# Nanobody design against an N-acetyltransferase domain-containing protein

Target sequence: MQIQHQDDAQQGEFFILNDQGDRIAEFNYIWQGPEKFVANHTWVDDSLRGQGVARKLLDAAVEFARQKHVKIVPICSYVEVMFRRDKSLADVAA

Starting nanobody: EVQLVESGGGVVQPGGSLRLSCAASGSTFSDLILYWYRQAAGIERELIATINDKGRTYYVDSVKGRFTISRDNSENTMYLQMNSLRAEDTGLYYCAAIEFGRRGPSLYWGQGTLVTVSS

The two are predicted to dock like this:
């Protein structure tokens, strides 16, 4: 199960596909200038529940933000909760 | 296919107010994540406000405290209330929406409504 990444300089996402090319998990974001992106949406199909997939998507987005030296605005409730609970993510929290 | 139509732009003096509307069709409106962008002459569009499907909002610092984004799901309409307008707020204001599907997100744009702030 591989996390893929697309970014077209306006929006991007980290996502997992099934064998038919359909999304079964995704973390979507939209850029707000060159210094931060807004985390819009985190979704994991019910078939993947209990496997920590949402956290794996968040970890991928956090690594990307660290490499780019940018911040994440947590409009998505999952990301907002995780930023409150896990202070090791404070360096990328906007 | 989502269609978005902005309205409410116009000419206003500094310190004045305008309310922009964005009417949406072609999708379940309550599922959309919605945005306002603006574009000043010679500059790329910038995101200025967002409201998600749960009503959580974000604003850039330049408009925070002066602009309020809202949505009315019963009218399939998003709004931007703009108060204390400044010359730097002049530009084309676009609404945008993301619809999520099995093949990923689709981003839709309105055609823009012009706001001019001048004395």
């Amino acid at each position: 199960m591989q996390i893929q990444h697309q970014d077209d300089a306006q929006q991007g996402e980290f996502f997992i596909l099934n064998d038919q090319g359909d999304r079964i998990a995704e973390f979507n974001y939209i850029w707000q200038g060159p210094e931060k992106f807004v985390a819009n949406h985190t979704w994991v199909d019910d078939s993947l529940r209990g496997q920590g997939v949402a956290r794996k998507l968040l970890d991928a987005a956090v690594e990307f933000a660290r490499q780019k030296h940018v911040k994440i605005v947590p409009i998505c409730s999952y990301v907002e909760v995780m930023f409150r609970r896990d202070k090791s993510l404070a360096d990328v929290a906007a | 296919e989502v269609q978005l139509v902005e309205s409410g732009g116009g000419v206003v003096q500094p310190g004045g107010s305008l309310r922009l509307s964005c009417a949406a069709s072609g999708s379940t409106f309550s599922d959309l994540i919605l945005y306002w962008y603006r574009q000043a002459a010679g500059i790329e569009r910038e995101l200025i406000a967002t409201i998600n499907d749960k009503g959580r909002t974000y604003y850039v610092d330049s408009v925070k405290g002066r602009f309020t984004i809202s949505r009315d799901n019963s009218e399939n309409t998003m709004y931007l209330q703009m108060n204390s307008l400044r010359a730097e707020d002049t530009g084309l204001y676009y609404c945008a929406a993301i619809e999520f599907g099995r093949r990923g997100p689709s981003l839709y744009w309105g055609q823009g409504t012009l706001v001019t702030v001048s004395s």

All structures and outcomes here are computed predictions, not measurements, and real binding may differ.

## CDR2 and CDR3 along the target's strands and loops

The first candidate makes the change I98L in the nanobody's CDR3 (numbering is sequential along each chain). I98 lightly brushes target Q11, N28, I30 and N40. The candidate scores below the starting design, which remains the baseline. L98 drops the faint contact with I30, a difference too small to explain the result clearly.

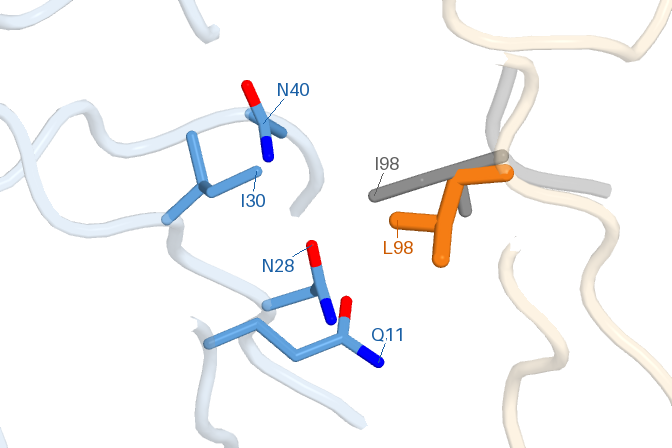
I98L beside target Q11, N28, I30 and N40, with the old side chain in gray, the new one in orange and target residues in blue. The close-ups each come from a single predicted structure, whose polar contacts are dashed; a bond that most other predictions lack is treated as absent in the text.

N52F in CDR2 comes together with R103S in CDR3. N52 rests against target I75 and hydrogen-bonds to its backbone, while R103 bonds to the backbone of target Q20 and G21 and forms a salt bridge with D22. The pair comes out far behind in the prediction and is dropped. The nanobody can no longer be placed reliably on the target. Lost polar contacts or the bulky ring could be responsible, but the two changes cannot be separated.

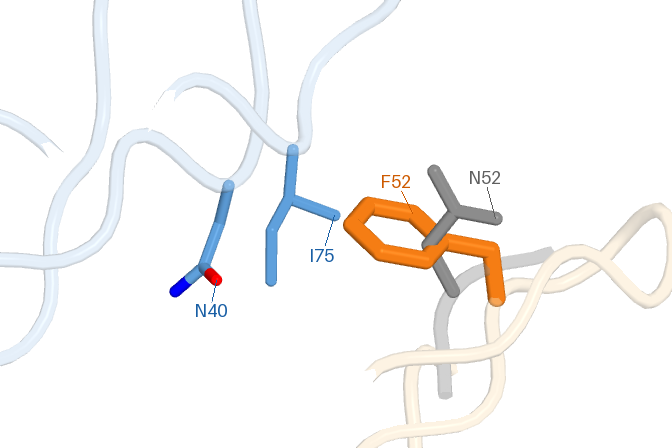
N52F with target N40 and I75.

R56I replaces a CDR2 arginine that bonds to the backbone of target P74 and I75 and lies against I75 and E80. It is expected to hurt and is not kept. I56 retains only the packing with I75, while binder N52 loses its own packing there, and binder L107 and W109 lose theirs with target Q10. A branched, nonpolar residue may unsettle the pose of this baseline.

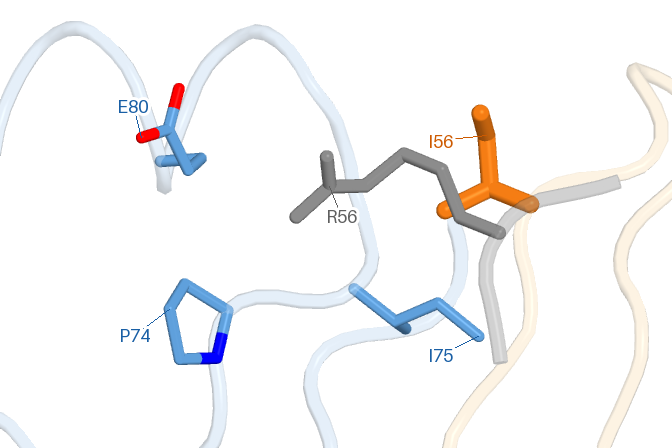
R56I with target P74, I75 and E80.

R102S alters a CDR3 residue that leans on target D22, forms a salt bridge with it and bonds backbone to backbone with target R23. The candidate is predicted to bind worse, so R102 stays. Serine keeps the backbone bond but gives up D22, and binder Y58 gains packing with target I75 as binder Y35 loses it with target N40. Serine may offer too little to replace the arginine in this setting.

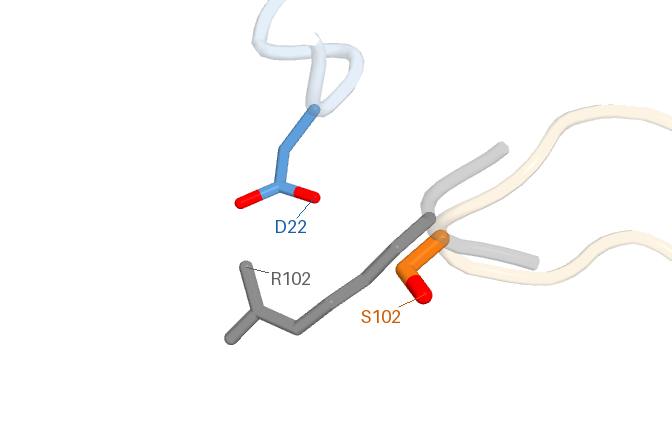
R102S with target D22.

## Around target H41, Q32, Q11 and S77

D53R reverses the charge of a CDR2 residue that has no consistent contact with the target. It scores above the baseline and is carried forward. R53 hydrogen-bonds to target H41, although binder Y35 loses its packing with target N40. The gain may come from the longer reach, from removing the aspartate, or from both.

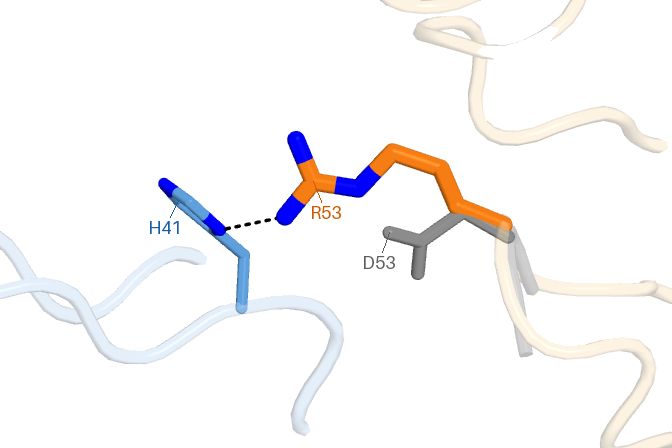
D53R with target H41.

The next candidate combines Y58L in CDR2 with G104A in CDR3. Y58 hydrogen-bonds to target Q32 and lies across Q32, V38, V73 and I75, whereas G104 only grazes target E13 and R23. The result falls far below the baseline, and neither change is kept. L58 holds on to V38 and V73 alone, A104 stays near R23, and binder F100 picks up target E26. Losing the tyrosine's broad ring and hydroxyl is a plausible cause, though alanine may also restrict the CDR3 backbone.

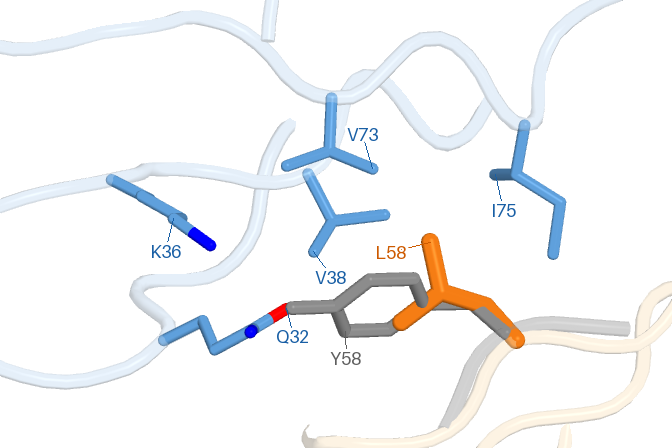
Y58L with target Q32, K36, V38, V73 and I75.

I98T returns to the isoleucine that sits loosely among target Q11, N28, I30 and N40. The change is predicted to be helpful and joins the baseline. T98 just reaches Q11, while binder R103 gains a backbone hydrogen bond to target R23 and binder L107 settles against I30. Since leucine does worse here, this mostly polar patch may prefer a smaller, polar side chain that keeps isoleucine's branching near the backbone.

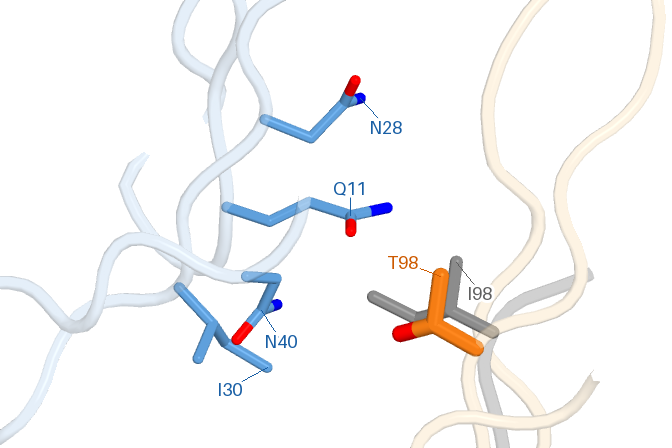
I98T with target Q11, N28, I30 and N40.

K54E in CDR2 is paired with S106T in CDR3. K54 makes marginal contact with target S77, and S106 has no regular partner. The pair comes out ahead in the prediction and becomes the baseline. E54 hydrogen-bonds to both the backbone and the side chain of S77. T106 skims target Q11, binder P105 now rests against that glutamine, and binder R53 loses its bond to target H41. A carboxylate is a good acceptor for serine's hydroxyl and backbone NH, which may explain the gain, but neither change is tested alone.

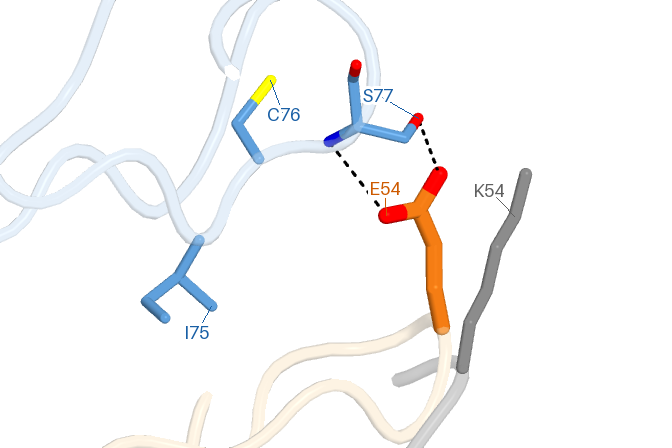
K54E with target I75, C76 and S77.

## CDR2 near target I75 and H41

R56S shortens the arginine, which in this baseline bonds to the backbone of target I75 and lies along I75, S77 and E80. The change is predicted to be harmless, but brings no gain and is not adopted. S56 has only a trace of contact with I75, and binder E54 loses its bond to the S77 side chain. The contrast with R56I suggests either that isoleucine fits particularly poorly or that the updated baseline depends less on this arginine.

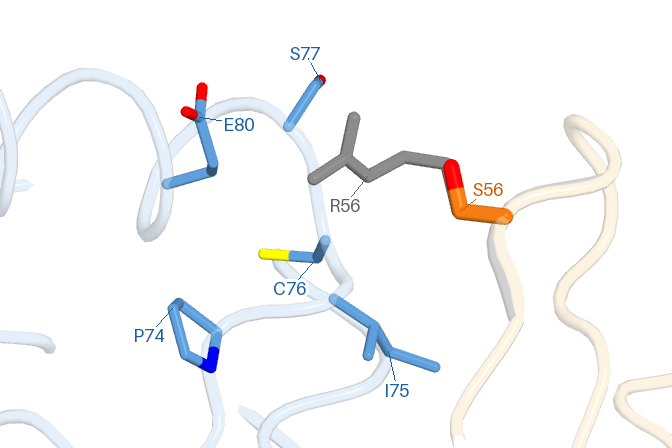
R56S with target P74, I75, C76, S77 and E80.

R53Y replaces an arginine that by now only brushes target H41. It scores about level with the baseline, and R53 stays. Y53 both sits against H41 and hydrogen-bonds to it. As this closer contact brings no advantage, the earlier gain from D53R may owe more to removing aspartate than to reaching H41.

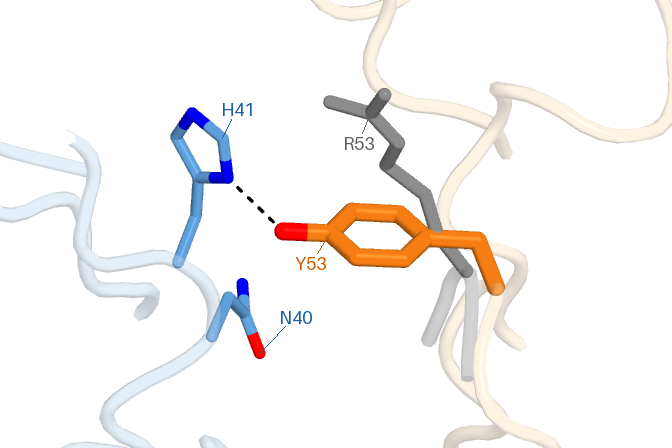
R53Y with target N40 and H41.

## CDR3 near target D22 and Q11

R102Q arrives with E54D in CDR2. R102 holds target D22 and the R23 backbone, and E54 bonds to target S77. The prediction is about unchanged, so the baseline stands. Q102 and D54 keep only faint contact with R23 and S77, respectively, and binder R56 and R103 lose contacts too. New hydrogen bonds from binder N52 to the target N40 backbone and from binder R53 to target H41 may compensate.

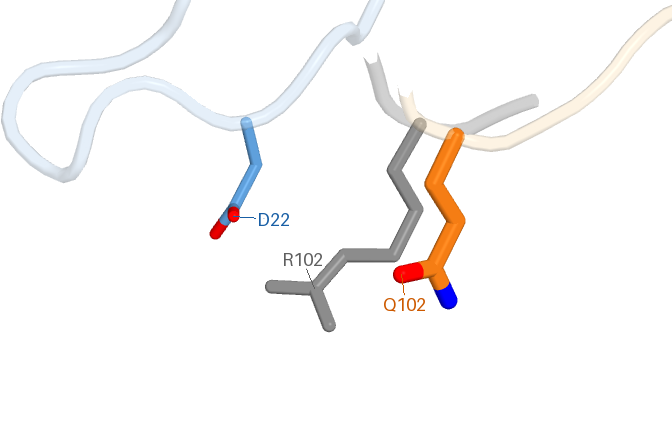
R102Q with target D22.

P105H and T106L change neighbors in CDR3. P105 sits against target Q11 and E13, and T106 is at the edge of contact with Q11. This candidate is predicted to bind worse and is set aside. H105 keeps the packing and adds hydrogen bonds to target Q11, E13 and N28, while L106 remains peripheral. Binder L107 gains contact with Q11, but binder R103 loses its backbone bond to target R23. Proline may hold a loop shape that is worth more than the added bonds, although the leucine could also be the cause.

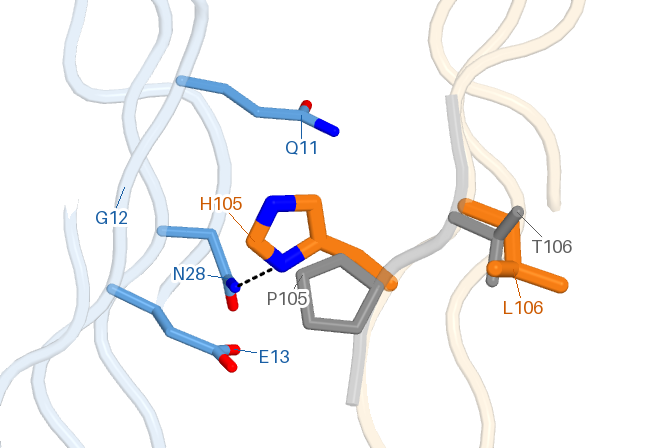
P105H and T106L with target Q11, G12, E13 and N28.

## Polar contacts at target E80, N40 and D22

R56K keeps the positive charge of the arginine that bonds to the target I75 backbone and touches I75, S77 and E80. It comes out even in the prediction and is not carried forward. K56 exchanges those contacts for a salt bridge with E80, which suggests either a fair trade or a position that now contributes little.

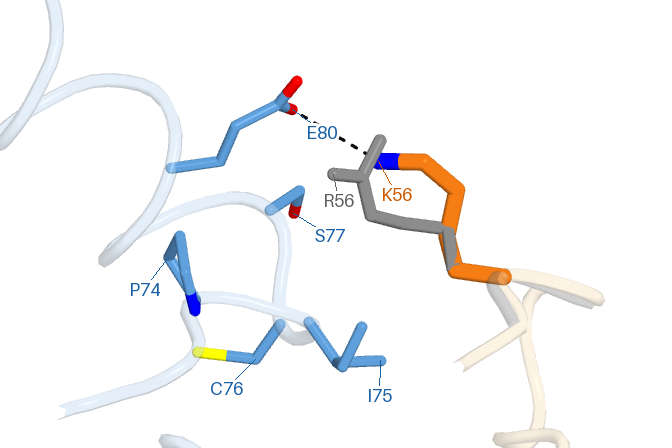
R56K with target P74, I75, C76, S77 and E80.

Y35F removes the hydroxyl from a CDR1 tyrosine that rests on target I30 and hydrogen-bonds to target N40. It is expected neither to help nor to hurt, and Y35 remains. F35 still meets I30 but makes no bond to N40, so the hydroxyl appears dispensable.

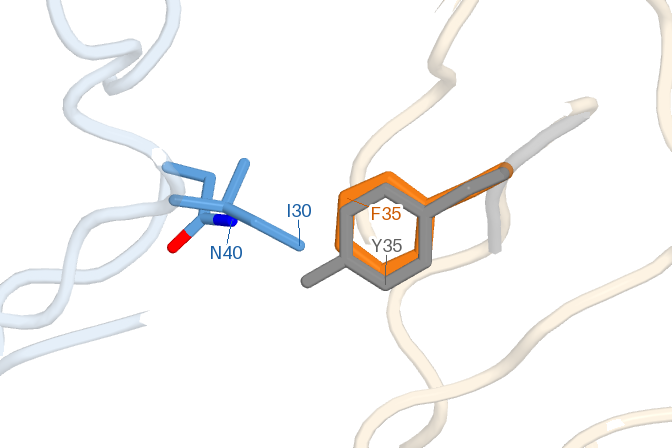
Y35F with target I30 and N40.

R56F puts an aromatic ring in place of the arginine beside target I75, S77 and E80. The candidate roughly ties with the baseline, which is retained. F56 contacts only I75, without the backbone bond. With serine, lysine and phenylalanine all tolerated, this baseline seems to need neither that bond nor a charge here.

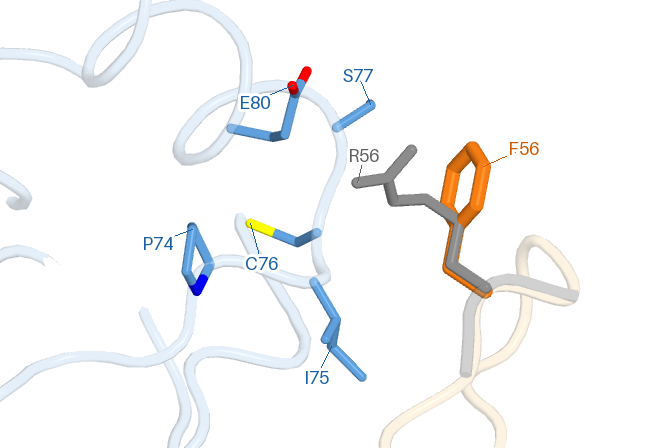
R56F with target P74, I75, C76, S77 and E80.

R102N changes the arginine that pairs with target D22 and bonds to the R23 backbone. It is predicted to be harmless, with no gain, and is not kept. N102 retains a backbone bond to R23 but loses D22. At target N40, binder N52 gains a bond to the backbone while binder Y35 loses its hydrogen bond. Serine also gives up the salt bridge, so its poorer result may reflect the earlier baseline or serine itself more than the lost charge.

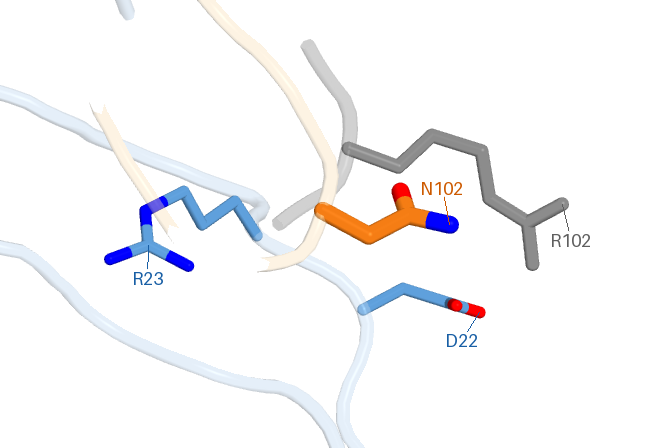
R102N with target D22 and R23.

## The whole interface

The best design carries D53R, K54E, I98T and S106T. It scores far above the starting nanobody, and its interface is predicted with confidence.

Final sequence: EVQLVESGGGVVQPGGSLRLSCAASGSTFSDLILYWYRQAAGIERELIATINREGRTYYVDSVKGRFTISRDNSENTMYLQMNSLRAEDTGLYYCAATEFGRRGPTLYWGQGTLVTVSS

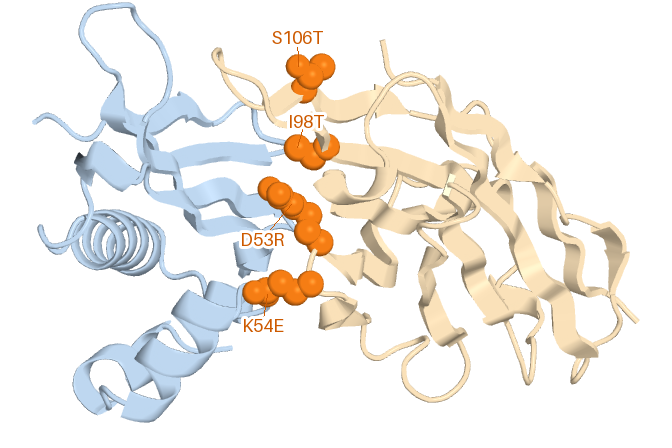
The final complex, with the target in pale blue, the nanobody in pale orange and the side chains that differ from the start as orange spheres.

The predictions favor keeping binder Y58, whose ring covers target Q32, V38, V73 and I75 and which hydrogen-bonds to Q32 and K36, along with the small, polar N52 at the target I75 backbone. In CDR3 they favor keeping R103 beside target R23 and P105 against target Q11 and E13. The evidence for all four comes from paired changes. Binder I33, L47, V60, F100 and L107 add nonpolar packing, though no alternatives are tested.

The favored additions are a small polar residue at binder position 98, where threonine bonds to target Q11 in the final model, and arginine or tyrosine instead of aspartate at 53. Glutamate at 54, facing target S77, is favored together with T106. In the final background, binder position 35 accepts tyrosine or phenylalanine, 56 accepts varied side chains, and 102 can do without its salt bridge.

The changes to avoid, as modelled, are I98L, R56I and R102S, at least in the starting background, and the pairs N52F with R103S, Y58L with G104A, and P105H with T106L. Extra hydrogen bonds alone do not reliably improve predicted binding to this target.